The starting design was a 126-residue nanobody (VHH) directed at an IraD/Gp25-like domain-containing protein from Acinetobacter, and its predicted complex left open where it sat on the target. All structures and outcomes described here were computed, with each model scored at its binding interface, and none was measured.

Target sequence: MMSCSTGQLLQDEIDSIQQSLTDILSTPLNLRIMRRNYGSRLADLIDQPVNDALIVQLYSAIYTPILRWENRISIEKIAVSNISSGGLMIDLEAVHLLSGQSLNLNIPLKMGAIA

Starting nanobody sequence: DVQLVESGGGLVQAGGSLRVSCAASGRNPYFINDGWFRQAPGKEREFVAAIDRVLNEEYYADSVKGRFTISRDSAKNTVYLQMNSLKPEDTAVYYCAAGNYLRLRRITSEAKWQYWGQGTQVTVSS

Co-folded model of the target and the binder:
């Protein structure tokens, strides 16, 4: 259990979660030889025309990898915006499971080569 | 902006069946939950049923469980509410709603829904 003596330890955990989510969602599947199912197919999806089927695929491509790889939180709500071939904005409402604290996480993703 | 348009309402005798439909259209397709609410004369709007398109989970109010079935046709971007064994107490304006909360058992409040239709009248005669 993280100490509440400064509040800094919980914030450090939240920052770690933010980094983990960014890494999971920005990593293409099958890129890691030892962890082929790590990551997300988001980059493959955001180049496609937006329609009802794509939206379901986008939410699944966000939710499923988080459920698989980031188990310190439980996702309550996902909202996406600014969808383009260069990236998207993801807003998450979640609960930090150990503390019970509600989290509002904003995850801007850039999809493509980071120089 | 999402537009939701209900259809299929009407008059039916008690014990009968009716299916209402909700077609979604518009340029902002960022929702994953479809739901039905209803409002009887002089009463507050109440939750009826919901379906999550990502997890394919369904949730029903206790008053309709076992009699009503929510379903979705993704090809038509349409959600349905099949209402069987109808009772006069089911008489109401039925509203479809759309939103993006993932946990259906926490979405019975109107405040959790972002888009609403105009409603379709269902009348069950005794």
């Amino acid at each position: 259990m993280m100490s509440c003596s400064t509040g800094q330890l919980l914030q450090d955990e939240i920052d770690s979660i933010q980094q983990s989510l960014t890494d999971i969602l920005s990593t293409p599947l099958n890129l890691r030889i030892m962890r082929r199912n790590y990551g997300s197919r988001l980059a493959d999806l955001i180049d496609q025309p937006v329609n009802d089927a794509l939206i379901v695929q986008l939410y699944s491509a966000i939710y499923t990898p988080i459920l698989r790889w980031e188990n310190r939180i439980s996702i309550e709500k996902i909202a996406v915006s600014n969808i383009s071939s260069g990236g998207l904005m993801i807003d998450l409402e979640a609960v930090h499971l150990l503390s019970g604290q509600s989290l509002n996480l904003n995850i801007p993703l850039k999809m493509g080569a980071i120089a | 902006d999402v537009q939701l348009v209900e259809s299929g309402g009407g008059l039916v005798q008690a014990g009968g069946s009716l299916r209402v439909s909700c077609a979604a259209s518009g340029r902002n397709p960022y929702f994953i939950n479809d739901g039905w609410f209803r409002q009887a004369p002089g009463k507050e709007r109440e939750f009826v049923a919901a379906i999550d398109r990502v997890l394919n989970e369904e949730y029903y109010a206790d008053s309709v469980k076992g009699r009503f079935t929510i379903s979705r046709d993704s090809a038509k971007n349409t959600v349905y509410l099949q209402m069987n064994s109808l009772k006069p107490e089911d008489t109401a304006v039925y509203y479809c709603a759309a939103g993006n909360y993932l946990r259906l058992r926490r979405i019975t409040s109107e405040a959790k829904w972002q888009y609403w239709g105009q409603g379709t009248q269902v009348t069950v005669s005794s």

Residues are numbered sequentially along each chain, without an antibody numbering scheme. Each candidate was built on the incumbent, the best design so far, and compared with it.

The first candidate, L102F in the binder's CDR3, scored about level with the start. The original leucine had no reliable placement, whereas Phe102 lay against target Tyr59, Tyr63 and Ile78 and made a backbone hydrogen bond to target Glu76. These contacts brought no clear gain, so the edit was not kept.

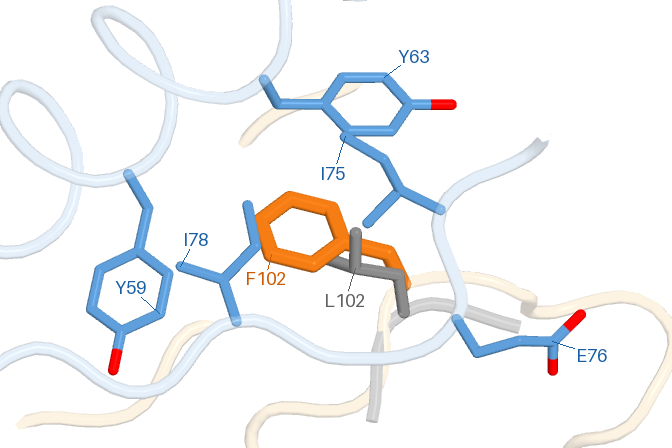
L102F near target Tyr59, Tyr63, Glu76 and Ile78, with the old side chain in gray, the new one in orange and target residues in blue. Dashes in these pictures mark polar contacts in a single prediction; only those that persist from model to model count as bonds in the text.

I32F, in CDR1, gave a poorer predicted binder. It replaced a branched aliphatic side chain with an aromatic ring, but neither design docked convincingly, so no contact could be blamed.

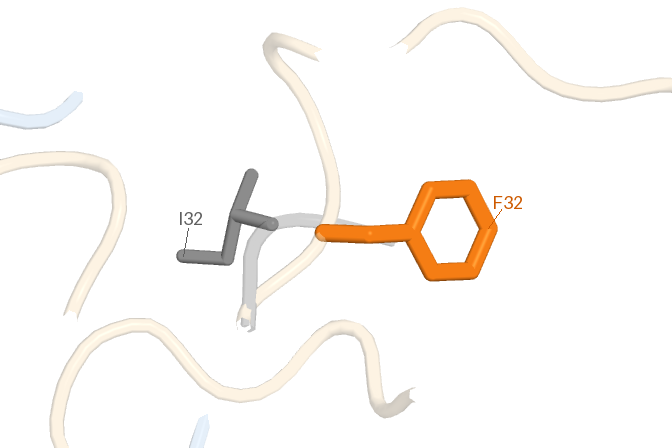
I32F, with the old binder laid onto the new pose and no target residue close enough to draw.

In CDR2, V54E scored below the incumbent. A small hydrophobic residue became a longer, negatively charged one, and the pose stayed uncertain.

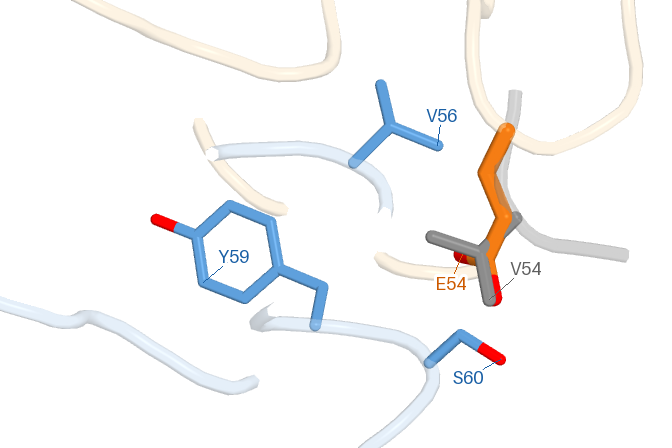
V54E near target Val56, Tyr59 and Ser60.

V54I also came out behind in the prediction. Isoleucine is only one carbon larger than valine, so charge could not be the whole story here, though there was still no dependable interface to inspect.

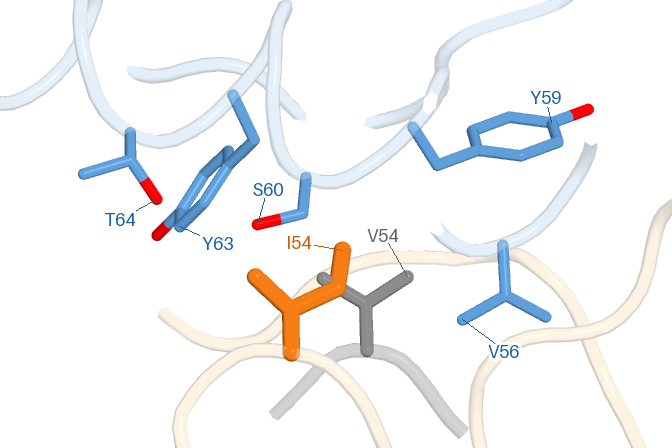
V54I near target Val56, Tyr59, Ser60 and Tyr63.

R53W, next door in CDR2, was predicted to weaken binding. It traded a flexible, positive side chain for a bulky neutral one without settling the nanobody's position.

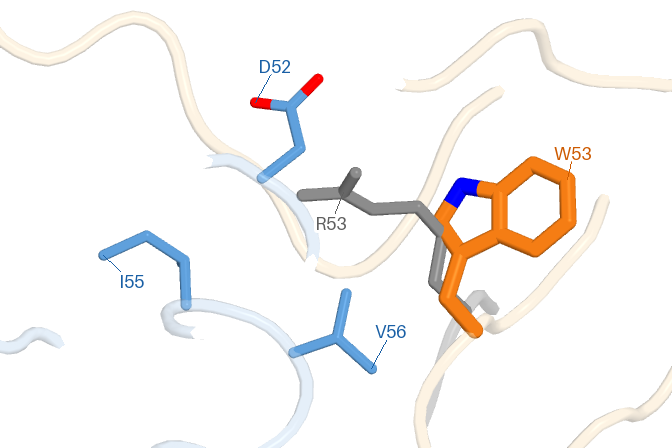
R53W near target Asp52, Ile55 and Val56.

Y30H, in CDR1, left the score essentially unchanged. The smaller, more polar ring did not resolve the pose, and the tyrosine was retained.

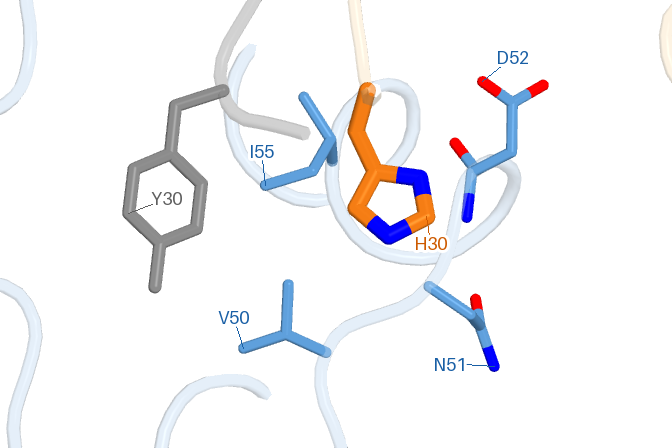
Y30H near target Val50, Asn51, Asp52 and Ile55, with the old binder laid onto the new pose.

I32R was inferior by the score. It put a positive charge in place of a hydrophobic group, with no trustworthy contacts before or after.

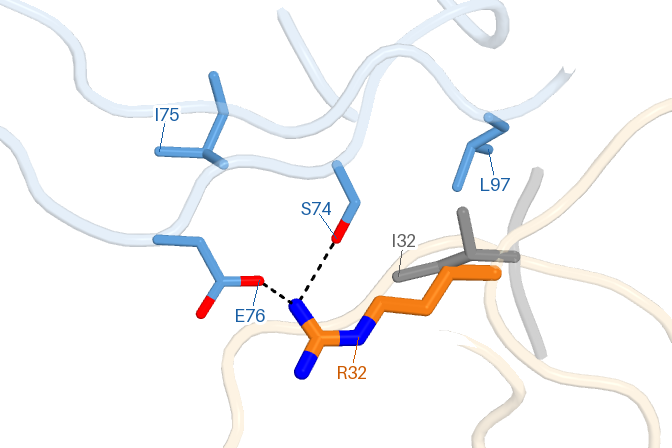
I32R near target Ser74, Ile75, Glu76 and Leu97, with the old binder laid onto the new pose.

With R53H, the design fell behind in the prediction. Histidine is shorter than arginine and mostly uncharged at neutral pH, so this edit, like the tryptophan, removed a positive charge. The placement remained too doubtful to show whether that mattered.

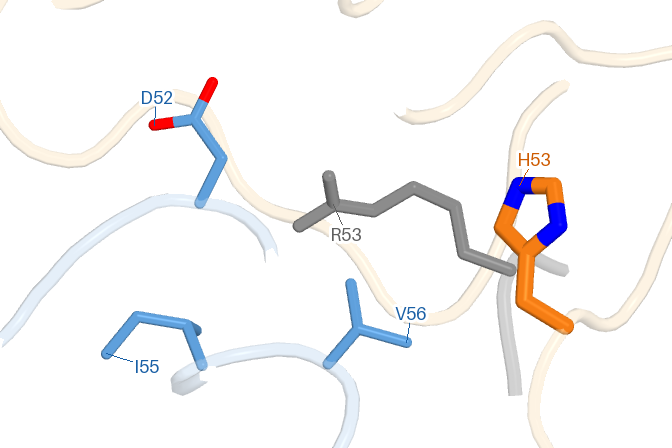
R53H near target Asp52, Ile55 and Val56.

I32Y scored below the incumbent, again without a settled pose. All three replacements for binder Ile32 were larger than it, which suggested a limit on size, although no contacts confirmed this.

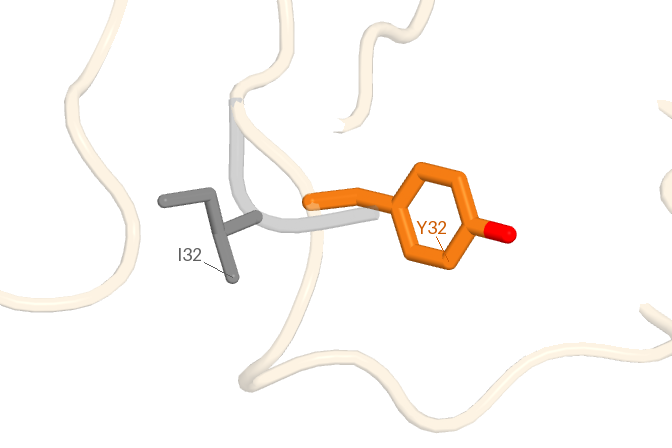
I32Y, with the old binder laid onto the new pose and no target residue within drawing distance.

Y30E made a poorer predicted binder. Histidine had been tolerated here, so losing the ring or adding a negative charge may have been the cost. The uncertain docking could not separate these possibilities.

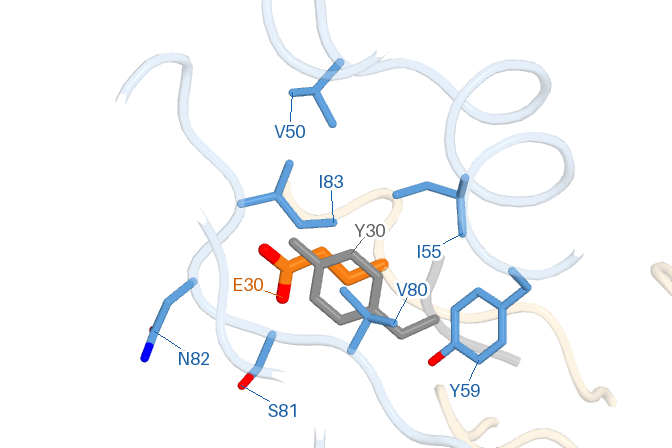
Y30E near target Val50, Ile55, Tyr59 and Val80.

R103Y, in CDR3, came out far ahead in the prediction. With arginine the nanobody had no clear position; with tyrosine it took up a well-defined one, the new ring resting against target Lys77. A plausible reading is that arginine would have faced a like charge there, whereas a neutral ring can lie along the lysine's hydrocarbon stem. This candidate became the incumbent, and Tyr103 was carried forward.

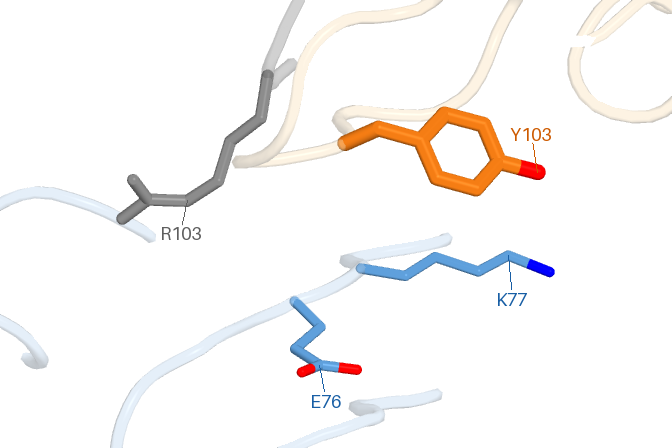
R103Y near target Glu76 and Lys77, with the old binder laid onto the new pose.

L102F, now combined with Tyr103, scored about the same as the new incumbent. Both leucine and phenylalanine nestled against target Tyr59, Tyr63 and Ile78, with a backbone hydrogen bond to that isoleucine. Elsewhere, binder Ser74 gained a hydrogen bond to target Asp52, while binder Val54 lost touch with target Val56. The patch appeared to accept either hydrophobic side chain, and the leucine stayed.

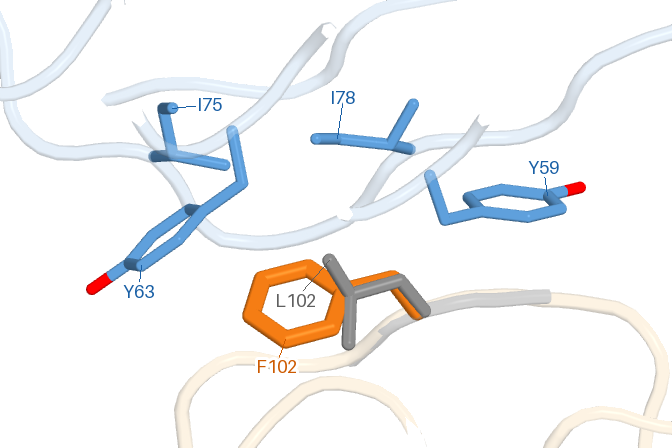
L102F near target Tyr59, Tyr63, Ile75 and Ile78.

L102D was predicted to weaken binding greatly. Leucine had covered the two target tyrosines and Ile78, but with aspartate the model no longer placed the nanobody reliably. Burying a carboxylate against such a surface means stripping away its water with little in return, which probably explains why this position tolerated phenylalanine but not aspartate.

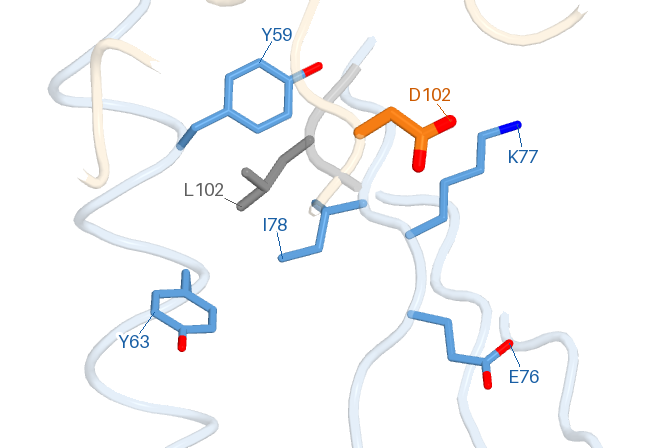
L102D near target Tyr59, Tyr63, Glu76, Lys77 and Ile78, with the variant laid onto the earlier design's pose.

R53I scored far below the incumbent. Binder Arg53 had formed a salt bridge with target Asp52 while leaning on target Val56. Isoleucine kept the hydrophobic contact but lost the salt bridge, and binder Leu55 also parted from target Tyr63. The charge pair was likely what made arginine valuable, a reading consistent with the earlier setbacks for tryptophan and histidine.

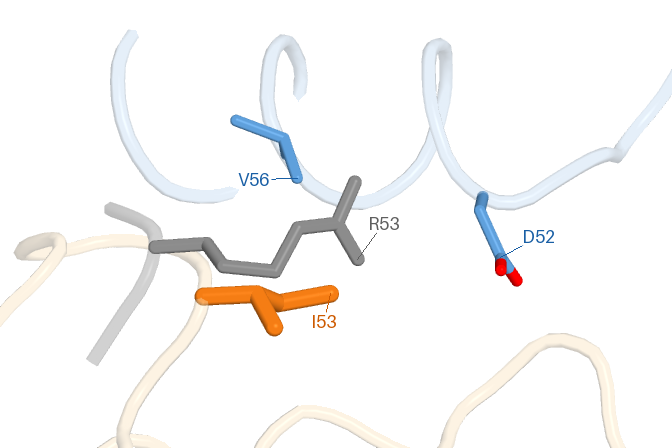
R53I near target Asp52 and Val56.

V54L gave a much poorer predicted binder. Binder Val54 had fitted against Val56, Tyr59 and Ser60 on a target helix. Leucine kept the latter two but exchanged Val56 for Tyr63, and its neighbor, binder Leu55, lost its own contact with that tyrosine. The longer side chain seemed to disturb the way CDR2 was seated.

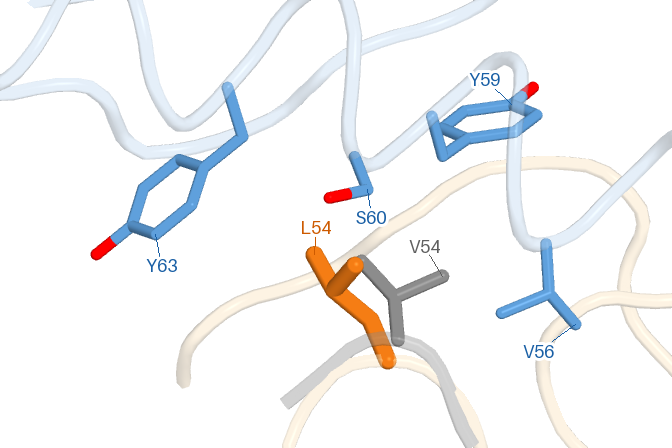
V54L near target Val56, Tyr59, Ser60 and Tyr63.

L104I, in CDR3, was superior by the score. Leucine and isoleucine both touched target Tyr63, Ile75 and Glu76 and made a backbone hydrogen bond to that glutamate, so the contacts did not explain the gain. Isoleucine branches at its beta carbon and tends to favor an extended backbone, which may suit a segment running alongside a target strand. The edit joined R103Y in the new incumbent.

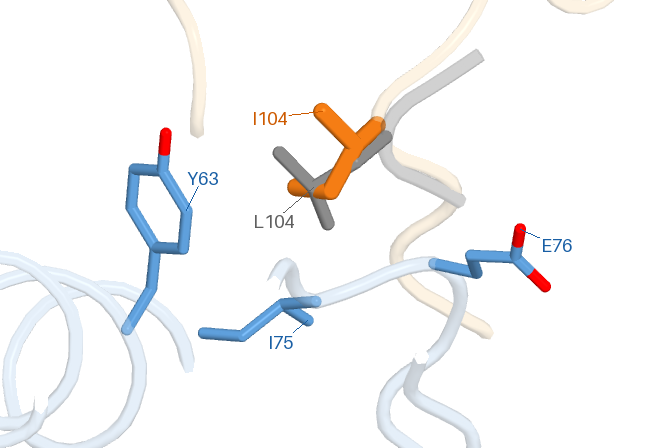
L104I near target Tyr63, Ile75 and Glu76.

V54F came out far behind in the prediction. As with leucine, the side chain kept target Tyr59 and Ser60, left Val56 and reached Tyr63, while binder Leu55 lost that contact. Glutamate, isoleucine, leucine and phenylalanine are all larger than valine and all fared worse, suggesting that this spot had little room to spare.

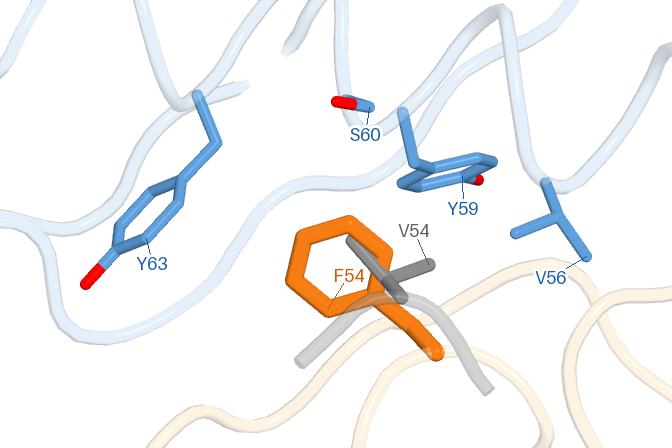
V54F near target Val56, Tyr59, Ser60 and Tyr63.

The best design overall carried R103Y and L104I. It scored far above the start and had a confidently predicted interface.

Final nanobody sequence: DVQLVESGGGLVQAGGSLRVSCAASGRNPYFINDGWFRQAPGKEREFVAAIDRVLNEEYYADSVKGRFTISRDSAKNTVYLQMNSLKPEDTAVYYCAAGNYLYIRRITSEAKWQYWGQGTQVTVSS

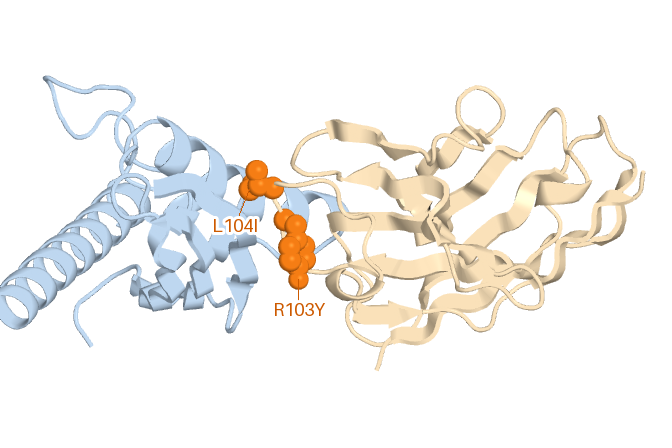
The whole final complex, with the target in pale blue, the binder in pale orange and the side chains changed by R103Y and L104I as orange spheres.

For this target, the predictions favor a binder that engages both the helical face from Asp52 to Tyr63 and the strand from Ile75 to Ala79. Along the strand, binder Leu102 and Ile104 made backbone hydrogen bonds to target Ile78 and Glu76, respectively, while both side chains reached target Tyr63. The preferred chemistry is a hydrophobic leucine or phenylalanine at binder position 102, tyrosine over arginine at 103 beside target Lys77, and isoleucine over leucine at 104. Binder Tyr101 also lay on target Lys77 and Ala79, Arg105 formed a salt bridge with target Glu76, and Asn100 made a hydrogen bond involving backbone with target Tyr59, though none of these three was varied.

On the helical face, the predictions favor a positive arginine at binder position 53 to pair with target Asp52, which framework Arg72 and Ser74 also engaged. They favor compact hydrophobic residues nearby: binder Val54 against target Val56, Tyr59 and Ser60, and binder Ile32 against target Ile55, Val56 and Tyr59. Binder Leu55 rested on target Tyr63, and binder Tyr30 covered target Val50, Asn51, Asp52 and Ile55. A ring seems preferable at 30, although positions 30 and 32 were varied only while the pose was uncertain. The binder changes to avoid, by these predictions, are an acidic residue at 102 or 30, loss of the arginine at 53, and added bulk at 32 or 54.